The binder, an antibody Fv, covered a surface of a Xanthomonas tetratricopeptide repeat protein made up of helices, strands and loops, with both polar and hydrophobic side chains.

Target sequence: MTNFADVGAWLHGADMGELIQAKEALDRALQVKKDEDRIPALRVEACGLIVAYFRHGEEAKALEYLLQHHEEIAGEAICIRPVRLLQSEAEADLALRWW

Starting design: VH: QVQLVQSGAEVKKPGSSVKVSCKASGGTLSRSVVSWVRQAPGQGLEWMGWIIVVYGKTNYAQKFQGRVIITADESSNTAYMELNSLKSEDTAVYYCAKKPLPRSFFLPPSPSEQEFIWGQGTMVTVSS VL: DIVLTQTPLSLPVSLGDQASISCRSSQSPLSIRLSQNFHWYLQKPGQSPKLLIYKASNRASGVPDRFSGSGSGTDFTLKISRVEAEDLGVYFCSQHSKEEYMTFGAGTKLELK

Folding the sequences together gives this model.
């Protein structure tokens, strides 16, 4: 296991090309880690507004929700979309809903 | 029962800054959206911005962009609104209002989870 | 920018009167967005605003039956079937949207003649 102090020492000795490559590699690794934390879900949208999330495989629950709330969404384009997202993104989307 | 208690009234000179606090009791701010709204004397309500406390994510009304900073301190359970470069037209009562994040993002929130709870207001007077 | 226009700005009444307050949105987005984002608040003298009606027509907890909300598109109405003394104050319509998180009308002051 690499000691983090060894990373710092390498960075101080690296030339500009090596630093650019290291930053690009770090950016890719960070994106992979963010993608690993993403969970599969079903996103329910009405005319581009996110109204609910359901667990992967819960299409029947999503349809039941739409039936229970049909007056609130009547006449709108409805989309149930499989997505992968962070829990924090889902919570923010729902916290900012108009209702 | 959750309550929001705001800091006391302030008198400020033009060009200065004010920082109003909003402390929650009987509940946590961490998993809340906190909005700041002001009301000039005899006038209507004007939204200033919000923060999602646990994530530190903010959004400011265009009118206040560049002059307002909304922050929160989870350890003290307190949200803050700072308004810089004060002018006489910034004289107003400043309110904080909060609503909780949903308990479950895999189910739609109940109506009670969407209702804002308001602080008592903080009068800020800007005069020479 | 969304502008909410309330009429009237002042509404003198006697106790027991019916009252009707209108609010019009300057933008006509899809109907679900307007009605789902449209609310009424009451601010009594010396108090903070309190939610009265949410999503155009739903009474908030503890709000009496004499309050009703209606409307669609860009036009919304709040009605009070019989005004009581506790109903006096300033009524604000509001609209929440993704771009304009909270927008308020100028208010309608419900006051005794």
């Amino acid at each position: 296991m690499t000691n983090f102090a060894d990373v710092g020492a390498w960075l101080h000795g690296a030339d500009m090309g090596e630093l650019i490559q290291a930053k690009e590699a770090l950016d890719r690794a960070l994106q992979v880690k963010k993608d690993e934390d993403r969970i599969p879900a079903l996103r329910v949208e009405a005319c581009g507004l996110i109204v609910a999330y359901f667990r992967h495989g819960e299409e029947a629950k999503a349809l039941e929700y739409l039936l229970q709330h049909h007056e609130e969404i009547a006449g709108e384009a409805i989309c149930i979309r499989p997505v992968r997202l962070l829990q924090s993104e889902a919570e923010a989307d729902l916290a900012l809903r108009w209702w | 029962q959750v309550q929001l208690v705001q800091s006391g009234a302030e008198v400020k000179k033009p060009g200065s800054s004010v920082k109003v606090s909003c402390k929650a009791s009987g509940g946590t701010l961490s998993r809340s959206v906190v909005s700041w709204v002001r009301q000039a004397p005899g006038q209507g309500l004007e939204w200033m911005g919000w923060i999602i406390v646990v994530y530190g994510k903010t959004n400011y009304a265009q009118k206040f962009q560049g002059r307002v900073i909304i922050t929160a301190d989870e350890s003290s359970n307190t949200a803050y609104m700072e308004l810089n470069s004060l002018k006489s037209e910034d004289t107003a009562v400043y309110y904080c209002a909060k609503k909780p994040l949903p308990r479950s993002f895999f189910l739609p929130p109940s109506p009670s989870e969407q209702e804002f709870i308001w602080g008592q207001g903080t009068m800020v007077t800007v005069s020479s | 920018d969304i502008v909410l226009t309330q009429t009237p700005l002042s509404l003198p009444v006697s106790l027991g009167d019916q009252a009707s307050i209108s609010c019009r949105s300057s933008q006509s987005p899809l109907s679900i967005r307007l009605s789902q984002n449209f609310h009424w608040y009451l601010q009594k003298p010396g108090q903070s605003p309190k939610l009265l009606i949410y999503k155009a027509s739903n009474r908030a907890s503890g709000v009496p039956d004499r309050f009703s909300g209606s409307g669609s598109g860009t036009d919304f109405t709040l009605k009070i079937s019989r005004v009581e003394a506790e109903d006096l104050g300033v009524y604000f319509c509001s609209q929440h949207s993704k771009e304009e998180y909270m927008t308020f009308g100028a208010g309608t002051k419900l006051e005794l003649k």

All structures and effects on binding came from computational prediction, not from laboratory testing. The prefixes H: and L: mark the binder's heavy and light chains, numbered sequentially rather than by an antibody scheme; unprefixed residues belong to the target. Each variant was built on and compared with the best design so far, termed the reference.

The starting design, which had no reliable pose and hence no assignable contacts, received H:serine 104 to aspartate and L:arginine 33 to phenylalanine. With these mutations in place, predicted binding rose, and both were kept. H:Asp104 formed a salt bridge with Arg55, and L:Phe33 packed against Ala46, Val51 and Ile73. Charge pairing and hydrophobic burial may each have helped.

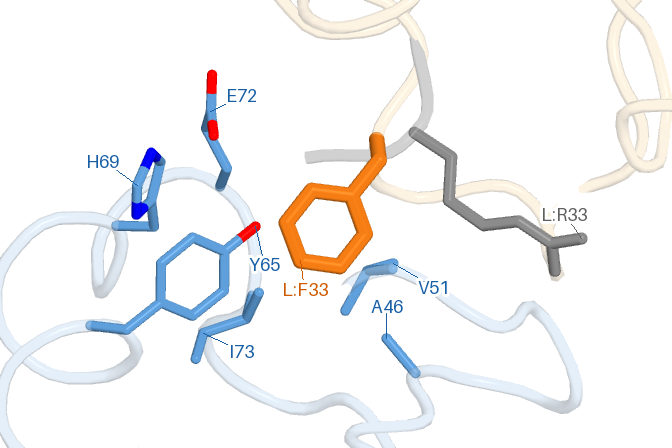
L:arginine 33 to phenylalanine near Ala46, Val51 and Ile73, with the old side chain gray, the new one orange and target residues blue. Throughout, dashed lines are the polar contacts of just the one model drawn; only those that persist from model to model count as bonds in the text.

H:leucine 107 to glycine was paired with L:serine 35 to isoleucine. The leucine had no stable contact, while the serine hydrogen-bonded to Glu72. Interaction was predicted to be favoured, and this variant became the reference. The pose shifted: L:Ile35 made no lasting contact, but H:Gly107 formed a backbone-to-backbone hydrogen bond with Tyr53, and H:Pro108 reached Phe54. Glycine plausibly let the loop approach the target strand.

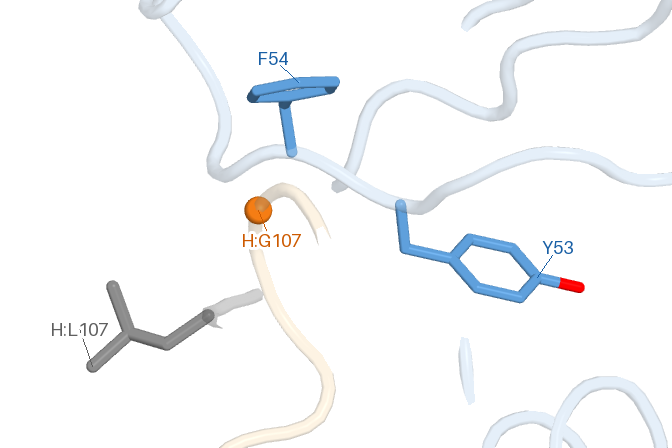
H:leucine 107 to glycine beside Tyr53 and Phe54.

H:proline 108 to leucine and L:lysine 55 to glycine replaced a proline lying against Phe54 and Tyr65 and a lysine grazing Trp98. The modelled interface became weaker. H:Leu108 retained only Tyr65, L:Gly55 had no steady partner, and H:Phe105 lost Leu85. Losing the proline ring may have loosened the loop, although the lysine could also have mattered.

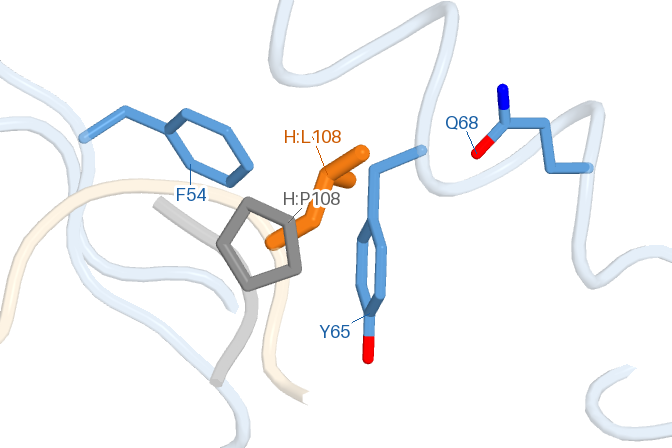
H:proline 108 to leucine near Phe54 and Tyr65.

H:proline 108 to tyrosine altered the same residue, together with H:phenylalanine 116 to tyrosine at a position without steady contact. With both in place, predicted binding fell sharply. No reliable pose remained. A bulky ring may not have fitted against Phe54 and Tyr65, but neither mutation was tested alone.

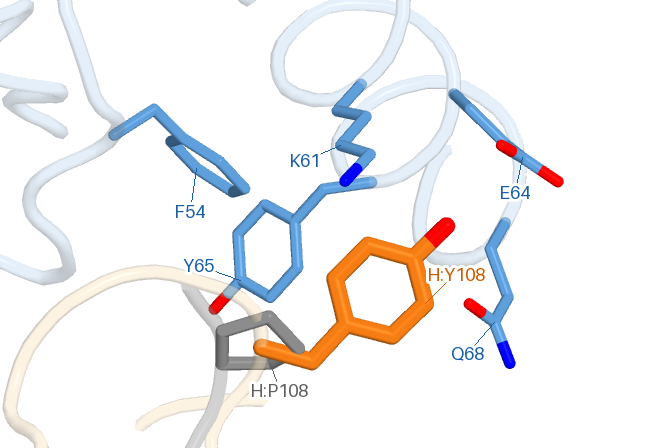
H:proline 108 to tyrosine near Phe54, Tyr65 and Gln68.

H:glycine 107 to isoleucine changed the residue bonded to the Tyr53 backbone. Under this variant, the computed interaction was disfavoured. The pose moved, the bond disappeared, and the isoleucine only brushed Trp99. Since leucine had also lacked this bond, a large side chain here probably obstructed backbone pairing.

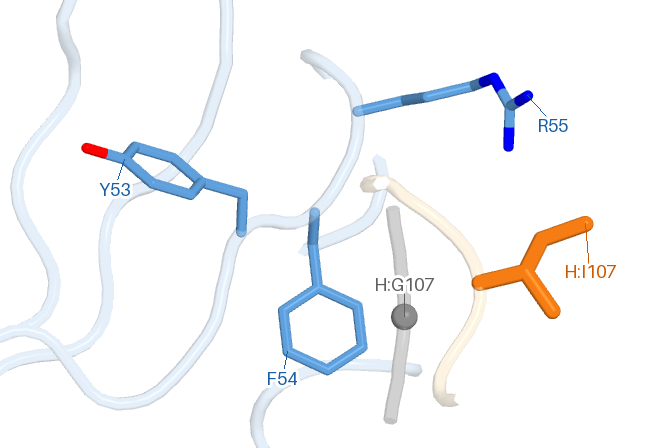
H:glycine 107 to isoleucine beside Tyr53, Phe54 and Arg55.

H:isoleucine 52 to glycine removed a side chain resting on Ala92. The interface was predicted to weaken. Glycine made no steady contact, the pose shifted, and H:Tyr55 lost its hydrogen bond to Glu91. The isoleucine may have steadied CDR-H2 against this helix.

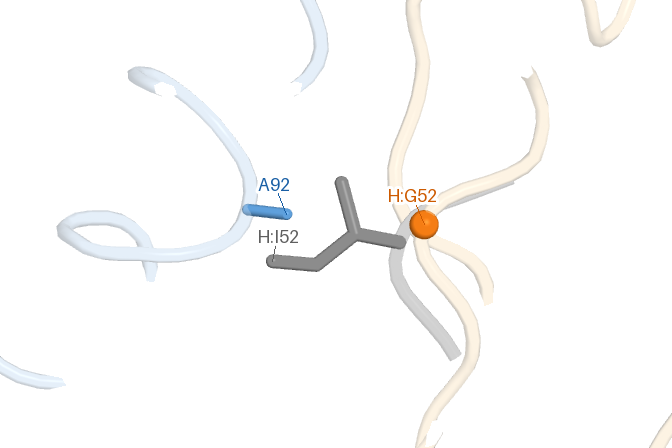
H:isoleucine 52 to glycine near Ala92.

H:glutamine 114 to proline concerned a CDR-H3 residue with no stable target contact. With proline in place, predicted binding rose, and the mutation was carried forward. The proline likewise had no partner, so contacts did not explain the gain; stiffening of the loop was one possibility.

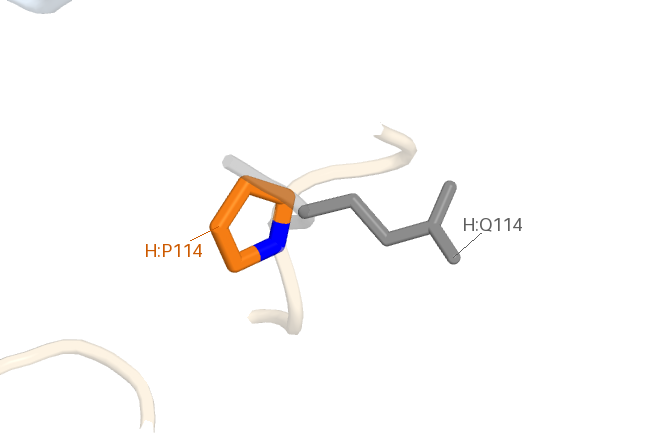
H:glutamine 114 to proline, with no target residue close enough to be drawn.

H:phenylalanine 106 to arginine replaced a ring packed against Ile39, Tyr53, Phe54 and Arg55. Interaction was predicted to be strongly disfavoured. The complex no longer had a dependable pose, probably because a positive charge suited neither this largely hydrophobic site nor the neighbouring Arg55.

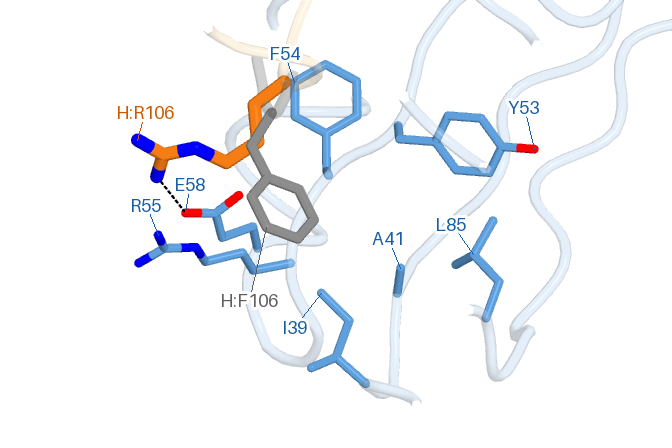
H:phenylalanine 106 to arginine among Ile39, Tyr53, Phe54 and Arg55.

H:proline 111 to valine altered another loop residue without a steady partner. The modelled interface became neither appreciably stronger nor weaker, and the reference stood. Valine also stayed clear of the target, which suggested that this proline, at least, was replaceable.

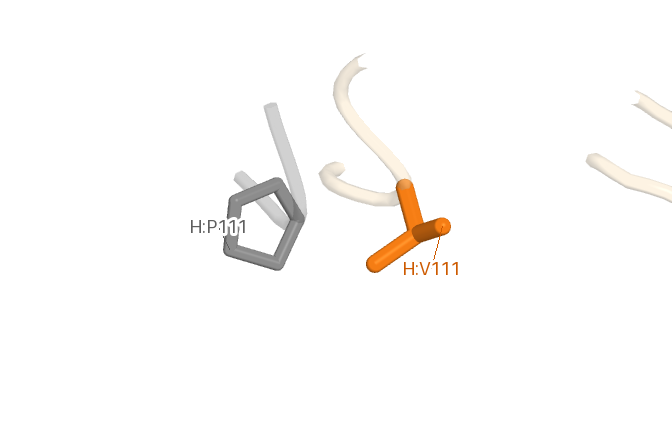
H:proline 111 to valine, with no target residue near enough to be drawn.

H:isoleucine 52 to histidine was combined with L:phenylalanine 33 to leucine. In the reference, the isoleucine touched Ala92 and the phenylalanine touched Leu49 and Arg97. With these mutations, predicted binding fell. H:His52 hydrogen-bonded to Glu91 and the Ser88 backbone, while L:Leu33 moved to Val51, Tyr65, His69 and Glu72. As with glycine at H:52, the bond from H:Tyr55 to Glu91 was lost. The new contacts apparently failed to compensate, though neither mutation could be singled out.

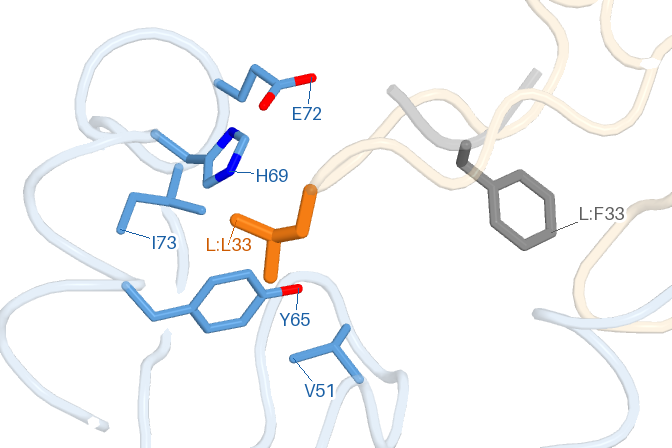
L:phenylalanine 33 to leucine near Val51, Tyr65, His69 and Glu72.

L:asparagine 37 to alanine shortened a residue at the fringe of Arg97 and Trp99. The computed interaction was essentially unaffected, and the variant was not retained. Alanine made no steady contact, so those marginal contacts probably contributed little.

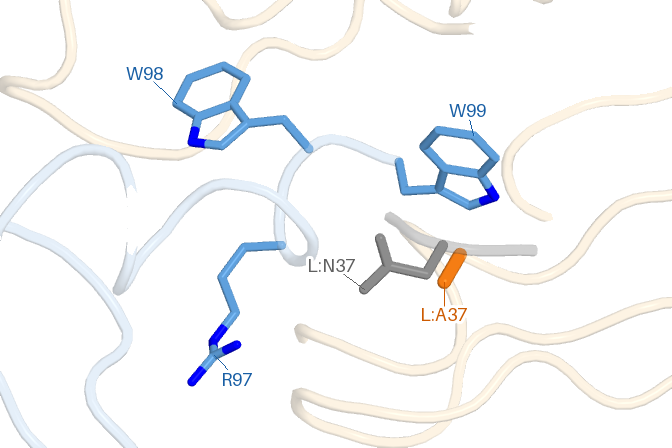
L:asparagine 37 to alanine near Arg97, Trp98 and Trp99.

L:histidine 96 to asparagine replaced a residue that hydrogen-bonded to the Leu96 backbone and packed against Leu96 and Trp99. Predicted interface strength was about the same, leaving the reference unchanged. Asparagine kept the bond without the packing, suggesting that the ring was dispensable.

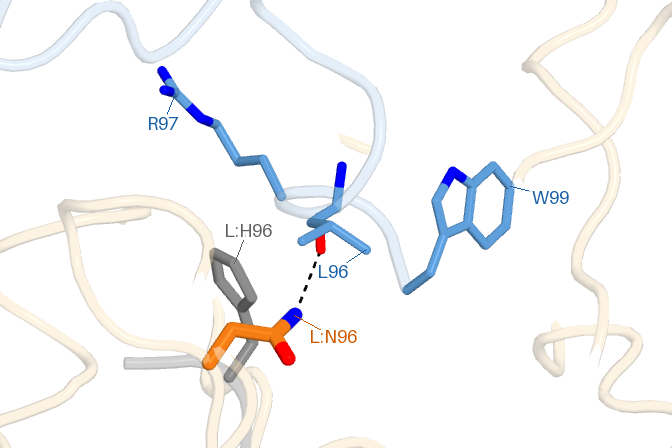
L:histidine 96 to asparagine near Leu96, Arg97 and Trp99.

H:arginine 31 to aspartate, at a residue salt-bridged to Glu91, was accompanied by L:histidine 96 to tyrosine, at the residue bonded to Leu96. With this pair in place, predicted binding fell. H:Asp31 had no stable contact, and L:Tyr96 only skimmed Leu96. Aspartate could have been repelled by Glu91, but this variant did not separate the two losses.

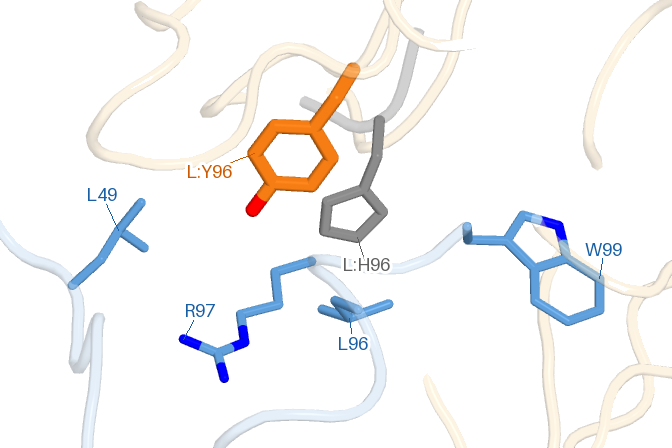
L:histidine 96 to tyrosine near Leu49, Leu96 and Trp99.

H:aspartate 104 to tyrosine and H:phenylalanine 106 to alanine replaced the salt-bridge partner of Arg55 and the ring lying on Ile39, Tyr53, Phe54 and Arg55. The modelled interaction was heavily disfavoured. In a shifted pose, H:Tyr104 reached Ile39, Gln87, Ala90 and Glu91, H:Ala106 had no steady contact, and the H:Gly107 bond to Tyr53 was lost. This agreed with the arginine result in suggesting an anchoring role for H:Phe106, although losing the salt bridge may have contributed.

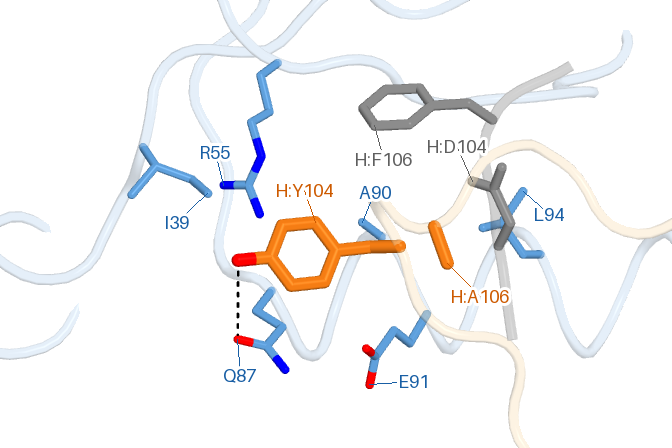
H:aspartate 104 to tyrosine and H:phenylalanine 106 to alanine near Ile39, Arg55, Gln87 and Glu91.

H:phenylalanine 105 to isoleucine changed a residue packed against Leu85, Gln87 and Ala90. The predicted interface became stronger, and this variant became the reference. Isoleucine kept Gln87 and Ala90 and exchanged Leu85 for Glu91 and Leu94, while H:Lys99 gained a hydrogen bond to the Ala95 backbone. The smaller, branched side chain seemed to fit the helix face better.

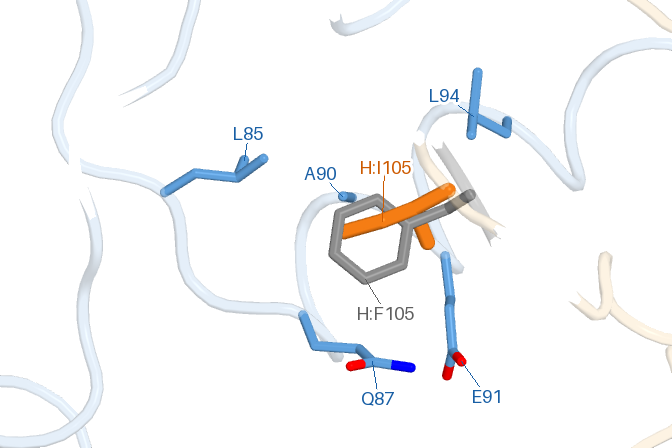
H:phenylalanine 105 to isoleucine near Leu85, Gln87, Ala90, Glu91 and Leu94.

H:isoleucine 105 to phenylalanine, at that same helix contact, was paired with H:serine 112 to glycine, at a residue in slight contact with Trp99. With both in place, predicted binding fell. The ring regained Leu85 but gave up Leu94, and the glycine had no steady partner. This fitted a preference for isoleucine, though added loop flexibility could also have played a part.

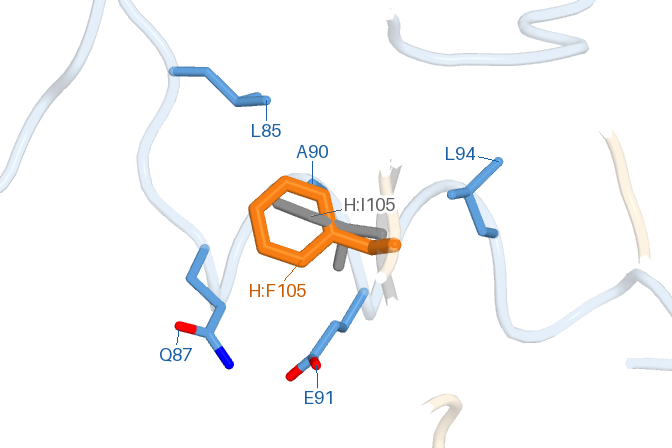
H:isoleucine 105 to phenylalanine near Leu85, Ala90 and Leu94.

L:histidine 96 to tyrosine was then made alone, replacing the hydrogen-bond partner of the Leu96 backbone. Interaction was predicted to be largely unaffected, and the reference was kept. Tyrosine packed against Leu96 instead of bonding to it. This tolerance pointed to H:arginine 31 to aspartate as the likelier cause of the earlier paired loss, although the reference had since changed.

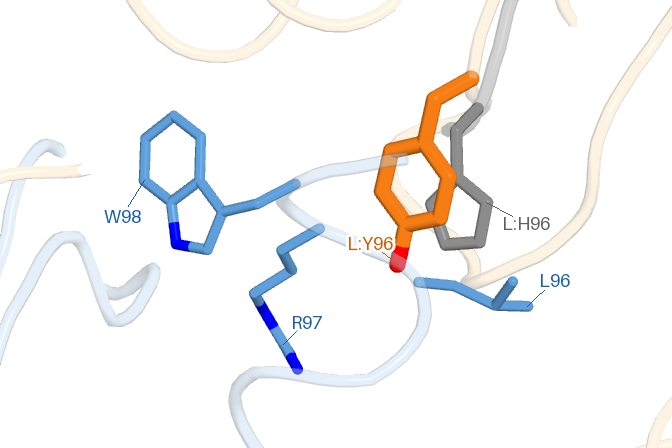
L:histidine 96 to tyrosine near Leu96, Arg97 and Trp98.

The best design overall carried H:Asp104, H:Ile105, H:Gly107, H:Pro114, L:Phe33 and L:Ile35. It was predicted to bind far better than the starting design, with moderate confidence in its interface.

Final design: VH: QVQLVQSGAEVKKPGSSVKVSCKASGGTLSRSVVSWVRQAPGQGLEWMGWIIVVYGKTNYAQKFQGRVIITADESSNTAYMELNSLKSEDTAVYYCAKKPLPRDIFGPPSPSEPEFIWGQGTMVTVSS VL: DIVLTQTPLSLPVSLGDQASISCRSSQSPLSIFLIQNFHWYLQKPGQSPKLLIYKASNRASGVPDRFSGSGSGTDFTLKISRVEAEDLGVYFCSQHSKEEYMTFGAGTKLELK

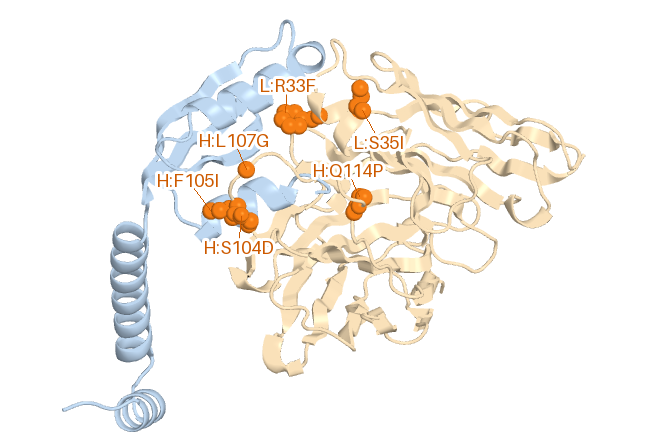
The whole final complex, with the target pale blue, the binder pale orange and side chains that differ from the start as orange spheres.

The predictions favoured an interface centred on CDR-H3. They called for a branched hydrophobic residue at H:105 against Ala90 and Leu94, an aromatic ring at H:106 among Ile39, Tyr53, Phe54, Arg55 and Leu85, and glycine at H:107 for backbone pairing with Tyr53. Proline was favoured at H:114 without target contact and, less certainly, at H:108 against Phe54 and Tyr65. Around this core, the preferred design placed a positive charge at H:31 and a hydrogen-bonding tyrosine at H:55 against Glu91, isoleucine at H:52 on Ala92, and phenylalanine at L:33 on Leu49 and Val51. Aspartate at H:104 was retained, but its benefit was never isolated and its salt bridge was not among the final contacts. H:111, L:37 and L:96 tolerated the substitutions tried.

The predictions argued against a positive charge at H:106, bulk at H:107 and removal of the H:52 side chain. On the weaker evidence of paired mutations, they also disfavoured alanine at H:106, larger residues at H:108 and a negative charge facing Glu91.